# Mutating a helical minibinder against a DUF86 protein

The starting design was a 90-residue minibinder that lay with its second and third helices against a DUF86 domain-containing protein from Nocardioides terrae.

Target sequence: MAYDAILRNLAVLGEAVRALPEEARAEYPDVPWPAIAGLRNVVIHEYFRVDPDVVRDIVENQLAPFADQLRAR

Starting binder sequence: QSPIEYGRMVTKEEFAKFEKEAKNLKDYIYMQLSFMENAAKETEKLLIEFLEENKDGSVPEERIEFVKGAKEFAKQAQIILSEAKKRLLQ

The two are predicted to dock like this:
């Protein structure tokens, strides 16, 4: 029950990225579009192809360092 | 300070008017990032509740590990989306 809601909310994150106009990404390059798009990828592959270790790796090695860089500035 | 007035109700017609002005693309992006941030926050809440409700070991360990990873993911998403909104506005 709650697990499906979790997946739906994560999918909303990814779909919102895809719904943004392509020019928006180029217009505001400082926005971390690749990290945002990565959120959608986690949801798409969670049940079928991506295991918990992959999710952890994305968060720890890609998202968290990027978030830390953004905040340090 | 948000370009989104009163924070919630932007119709398709209102967005089209905002797009005619260059600053209105920024407002639309800000609204979408805020929507995603709220979704991530809600997702983290559900993940926390799931872990609390399933401490008894009835759920497979692999599912628990995924949910823990997804919780950290949702937390990092909120940080990224918050920073994206800040950079959009600068």
């Amino acid at each position: 029950m709650a697990y499906d809601a979790i997946l739906r909310n994560l999918a909303v994150l990814g779909e919102a990225v895809r719904a943004l106009p392509e020019e928006a990404r180029a217009e505001y390059p400082d926005v971390p579009w690749p990290a945002i798009a990565g959120l959608r990828n986690v949801v798409i592959h969670e049940y079928f192809r991506v295991d918990p270790d992959v999710v952890r790796d994305i968060v720890e090695n890609q998202l968290a360092p990027f978030a830390d860089q953004l905040r340090a500035r | 300070q948000s370009p989104i007035e009163y924070g919630r109700m932007v119709t398709k017609e209102e967005f089209a008017k905002f797009e005619k002005e260059a600053k209105n693309l920024k407002d639309y992006i800000y609204m979408q990032l805020s929507f995603m941030e709220n979704a991530a926050k809600e997702t983290e809440k559900l993940l926390i509740e799931f872990l609390e409700e399933n401490k008894d070991g009835s759920v497979p360990e692999e599912r628990i590990e995924f949910v823990k990873g997804a919780k950290e993911f949702a937390k990092q998403a909120q940080i990224i989306l918050s920073e994206a909104k800040k950079r959009l506005l600068q």

The binder's helix 2 ran along the target from Tyr28 and Pro21 to Ile6 and Tyr3, making mostly hydrophobic contacts. Helix 3 ran back, placing Phe66 against target Tyr3 and Pro52, Phe73 against target Leu10 and Leu39, and Leu88 against target Tyr28 and Val31. Nothing was tested in the lab, so all structures and effects on binding here are computational predictions.

## 1. K26R, E42I and F73W

This mutant scored below the starting design. Binder Lys26 had touched target Tyr28, Glu42 had grazed target Asn9, and Phe73 had sat among target Leu10, Leu39, Val42 and Leu63. No reliable pose emerged. Tryptophan may have crowded that hydrophobic patch, but the mutations were not tested separately.

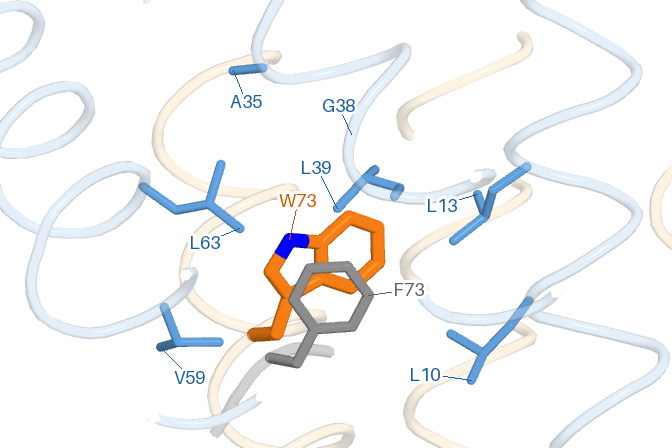
F73W overlaid on the earlier pose near target Leu10, Leu39 and Leu63, with the old side chain gray, the new one orange and target residues blue. These views use one predicted model apiece and draw its polar contacts as dashes; some don't hold up in repeat predictions, and the text doesn't count them.

## 2. R87Y

R87Y ranked far lower than the starting design. Binder Arg87 had rested on target Asp30 and Leu70, close to the like-charged Arg73. With tyrosine, the binder's placement became uncertain, perhaps because a neutral, rigid ring suited acidic Asp30 less than a flexible, positive side chain.

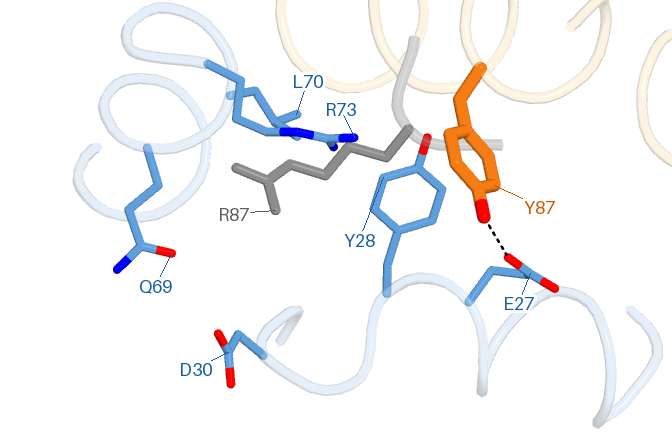
R87Y with target Asp30, Leu70 and Arg73.

## 3. L46I

Changing Leu46 to isoleucine put the mutant below the starting design. The binder's leucine had packed against target Ala5 and Ile6, and the mutant had no dependable pose. Isoleucine is equally large but branches nearer the backbone, which may have spoiled the fit.

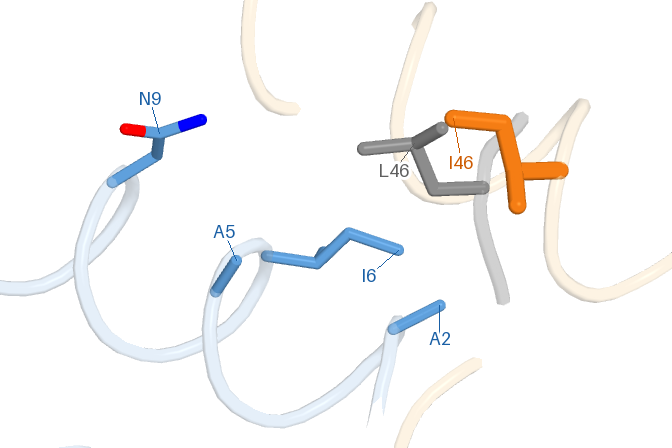
L46I beside target Ala5 and Ile6.

## 4. K26F

The K26F mutant scored far below the starting design. Binder Lys26 had leaned on target Tyr28. Aromatic rings can stack, but this mutant could not be placed with confidence, and the old contact did not explain so large a drop.

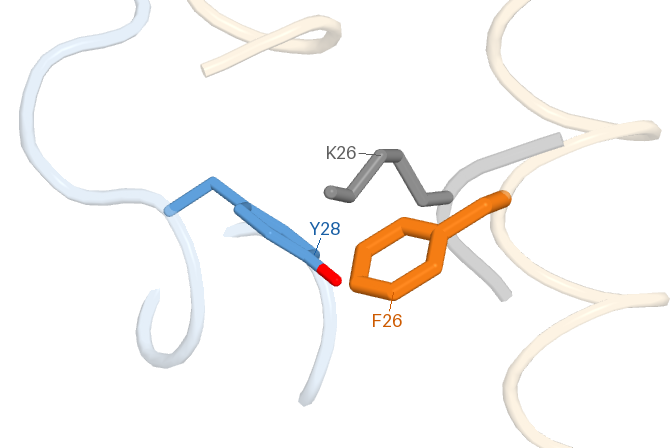
K26F overlaid on the earlier pose beside target Tyr28.

## 5. L46I, F73L and Q76R

Together, these ranked far lower than the starting design, with no trustworthy pose. L46I had already cost something alone. Leucine might also have underfilled the patch that held binder Phe73, and Gln76 had touched target Ala64, but neither mutation's share could be isolated.

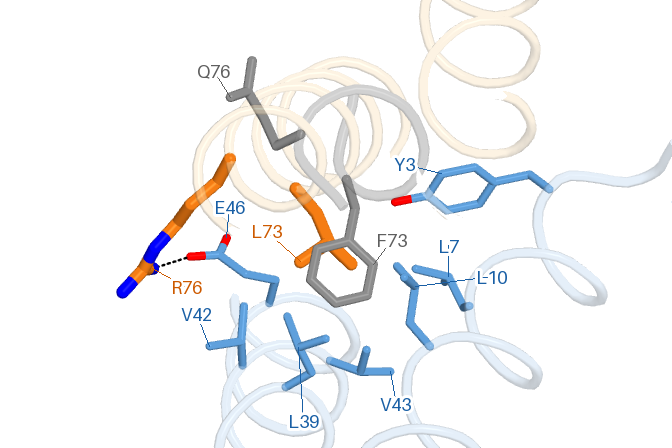
F73L and Q76R with target Leu10, Leu39, Val42 and Glu46.

## 6. F66D

With F66D, the design scored below the starting one. Binder Phe66 had contacted target Tyr3, Pro52 and Val55, and the mutant's pose was uncertain. A short, charged aspartate probably could not replace a ring on this largely nonpolar surface.

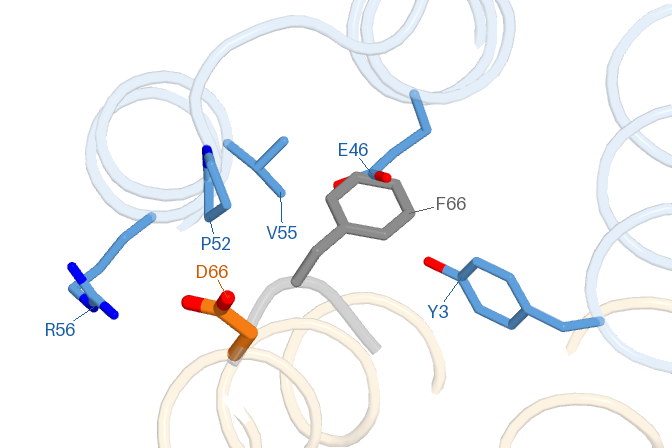
F66D near target Tyr3, Pro52 and Val55.

## 7. S34K, M36L and F66D

This combination ranked far lower than the starting design. Binder Ser34 had made no consistent contact, whereas Met36 had reached target Leu13, Ala16 and Val17. No convincing pose was found. F66D was already unfavorable, and any further cost could have come from either other mutation.

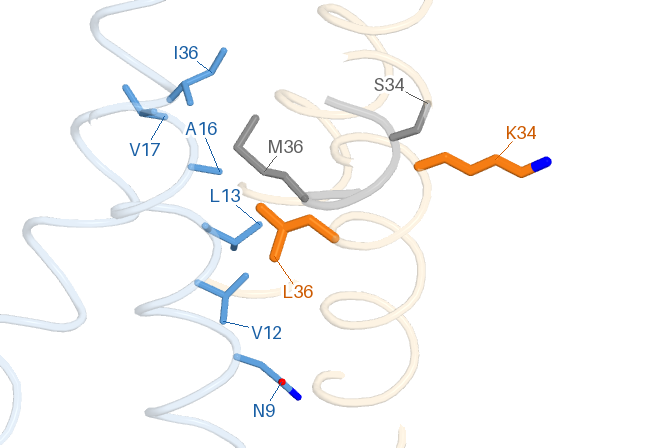
M36L and S34K overlaid on the earlier pose near target Leu13, Ala16 and Val17.

## 8. L88Y

Tyrosine at position 88 left the mutant far below the starting design. Binder Leu88, at the end of helix 3, had nestled against target Tyr28 and Val31. The larger, more polar ring may not have fitted, though no reliable pose was available to check.

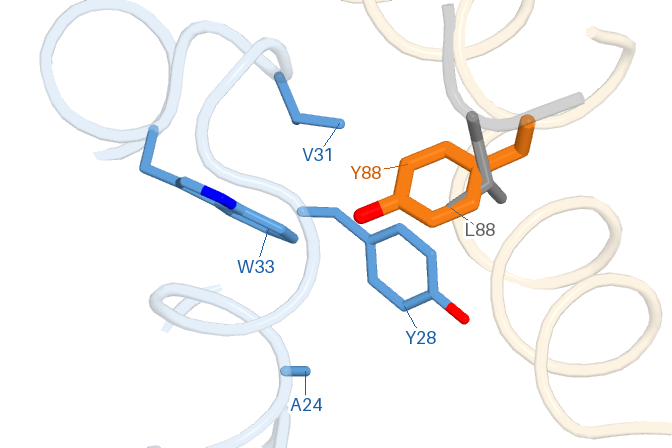
L88Y overlaid on the earlier pose near target Tyr28 and Val31.

## 9. R87K

R87K scored above the starting design and became the best design so far. Binder Lys87 kept target Asp30, added Val31, and no longer sat by Leu70 or Arg73. The pose shifted, bringing binder Phe66, Ala70 and Phe73 onto target Tyr47, while binder Gln76 left target Ala64.

Tyrosine had also removed the like-charge pairing, so that alone seemed insufficient. Lysine may have helped by keeping a positive charge near Asp30 while avoiding Arg73.

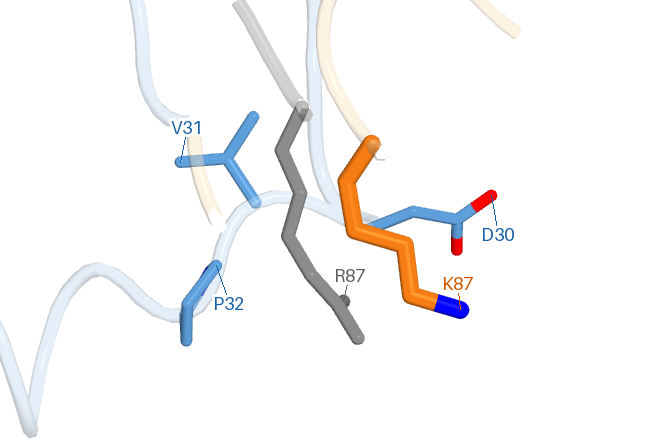
R87K with target Asp30, Val31 and Pro32, the old binder overlaid on the new pose.

## 10. T11V, A39N and R63M

Added to R87K, these mutations ranked far higher and were carried forward. Binder positions 11 and 39 had lacked steady contacts. Val11 now packed against target Val12, Glu15 and Ala16, while Asn39 hydrogen-bonded to the backbone of target Asn9 and touched Val12. Met63 kept arginine's contact with target Tyr3.

The pose moved again, and binder Pro3, Tyr6 and Arg8 joined the interface. Recruiting helix 1 plausibly helped, although no single mutation could be credited.

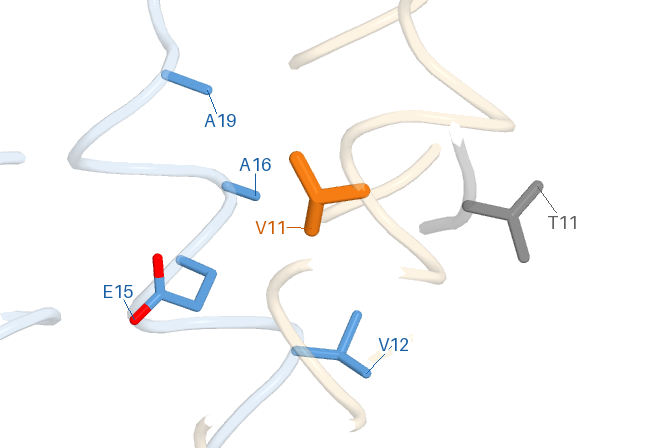
T11V with target Val12, Glu15 and Ala16, the old binder overlaid on the new pose.

## 11. L47Y

L47Y scored far below the best design so far. Binder Leu47 had packed on target Ile6, which tyrosine only brushed. Despite new contacts elsewhere, binder Asn39 lost its backbone hydrogen bond and Thr43 left target Asn9 and Leu10, suggesting that the ring disturbed the seating of helix 2.

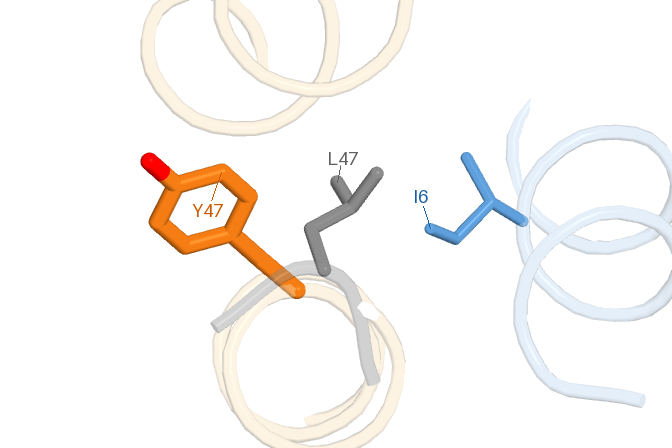
L47Y beside target Ile6.

## 12. N39M, G69P and E72D

This mutant ranked about level with the best design so far and was not kept. Binder Met39 packed against target Asn9 and Val12 without the hydrogen bond, while positions 69 and 72 lost touch with target Val59. Packing may have substituted for the bond, or the mutations may have offset each other.

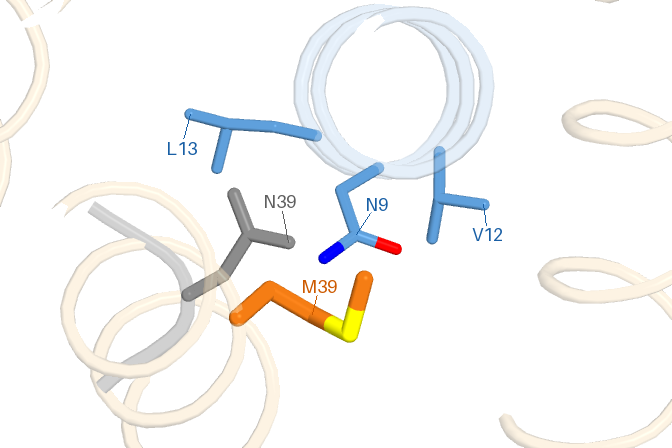
N39M with target Asn9, Val12 and Leu13.

## 13. L25P

Proline at position 25 ranked lower than the best design so far. Binder Leu25 had covered target Glu23, Glu27 and Tyr28, but proline made no steady contact. The pose shifted, and binder Lys26 and Ile29 also left target Tyr28. Losing leucine's reach probably loosened this end of helix 2.

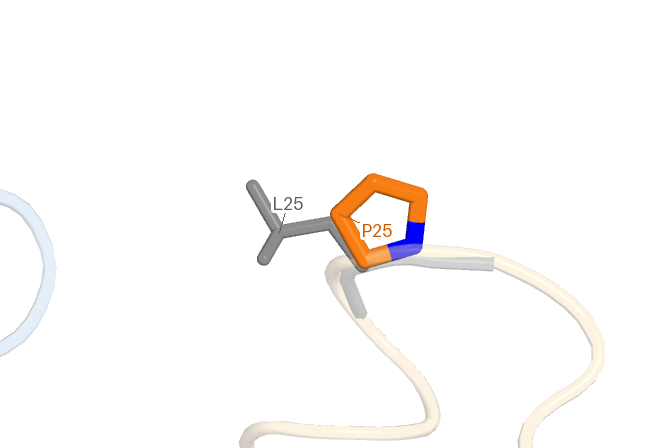
L25P with the old binder overlaid on the new pose and no target residue near enough to draw.

## 14. A77V

The A77V mutant scored far below the best design so far. Binder Ala77 had touched target Leu39, whereas valine met Leu13 and Ile36. Elsewhere, binder Leu25 lost target Glu27 and Tyr28, and binder Arg8 lost its salt bridge to target Glu15. The added bulk may have acted as a wedge.

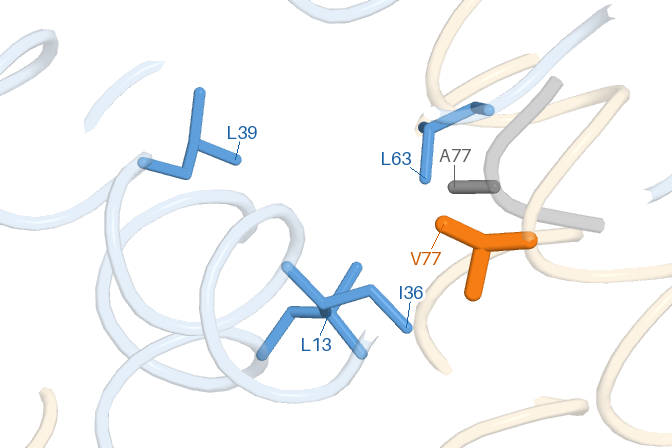
A77V among target Leu13, Ile36 and Leu39.

## 15. Y28N

Y28N ranked far lower than the best design so far. The binder's Tyr28 had rested on target Pro21, and with asparagine the pose became unreliable. Aromatic rings pack well against proline, and a small amide probably offered too little surface.

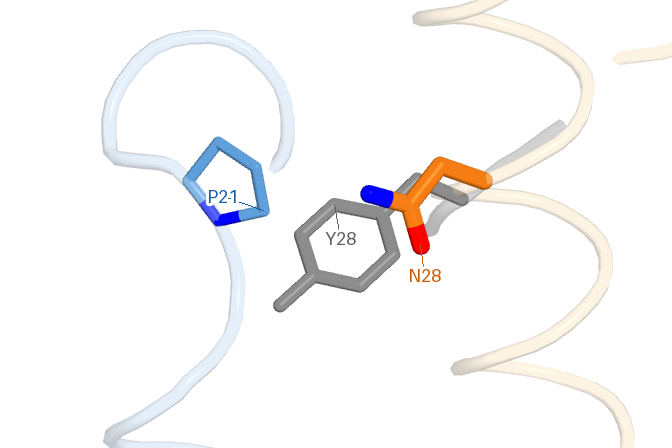
Y28N beside target Pro21.

## 16. R8K

R8K scored above the best design so far and was kept. Binder Lys8 still touched target Glu15, but without arginine's salt bridge. Binder Phe73 gained target Val43, while binder Glu65 lost its salt bridge to target Arg56. These contacts did not readily explain the improvement.

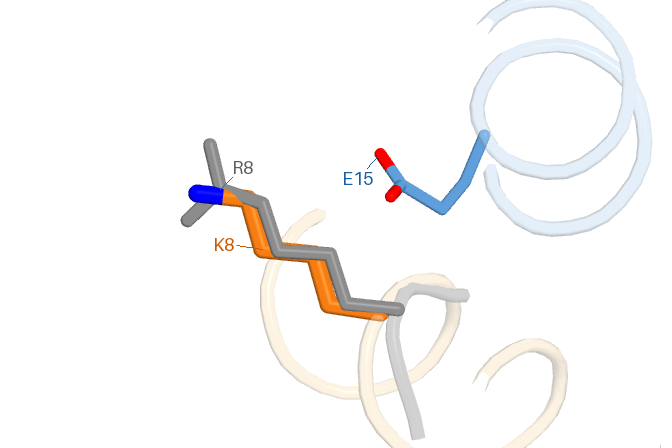
R8K beside target Glu15.

## 17. I29L

With I29L, the mutant scored about the same as the best design so far and was not adopted. Binder Leu29 retained isoleucine's contacts with target Ala24 and Tyr28 and added Pro21. This spot apparently accepted either shape.

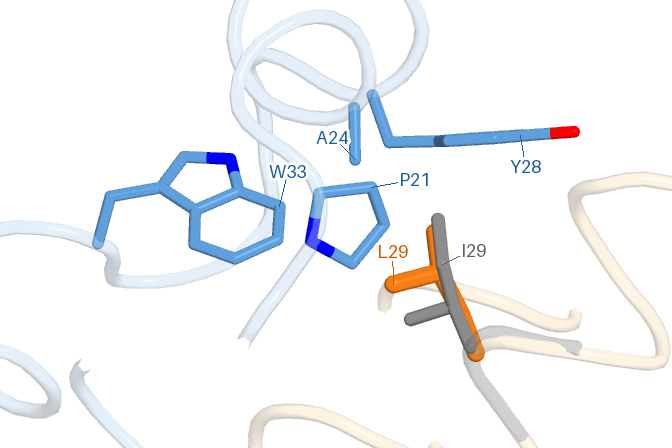
I29L with target Pro21, Ala24 and Tyr28.

## What this target wants from a binder

The best design overall came from mutant 16 and carried R8K, T11V, A39N, R63M and R87K. It ranked far higher than the start, with a confidently predicted interface.

Final binder sequence: QSPIEYGKMVVKEEFAKFEKEAKNLKDYIYMQLSFMENNAKETEKLLIEFLEENKDGSVPEEMIEFVKGAKEFAKQAQIILSEAKKKLLQ

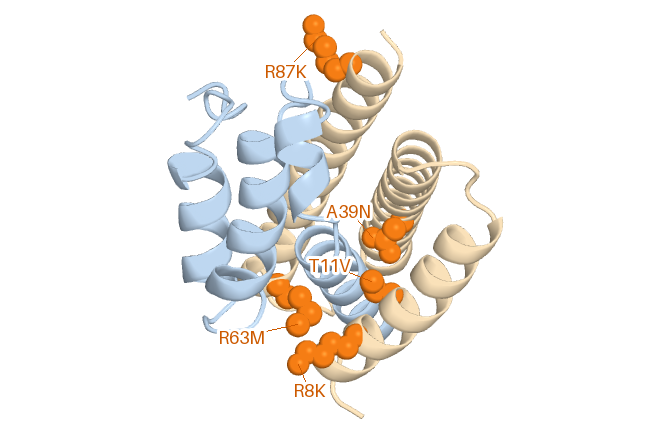
The final complex, with the target pale blue, the binder pale orange and side chains that differ from the start as orange spheres.

The predictions favored a largely hydrophobic interface drawing on all three binder helices. On helix 2, they preferred leucines at 46 and 47 against target Ile6, tyrosine at 28 against target Pro21, and Leu25 beside target Tyr28, while position 29 took isoleucine or leucine. On helix 3, they favored Phe66 against target Tyr3 and Pro52, a small Ala77, and Leu88 against target Val31. Phe73 sat centrally in the patch around target Leu39, though it was never mutated alone.

Lysine was preferred over arginine at binder positions 8 and 87, beside target Glu15 and Asp30. Val11, Asn39 and Met63 were supported only as a group.

The predictions argued against new aromatic rings at binder positions 26, 47, 87 and 88, branching near the backbone at 46 and 77, proline at 25, and small polar replacements for the rings at 28 and 66.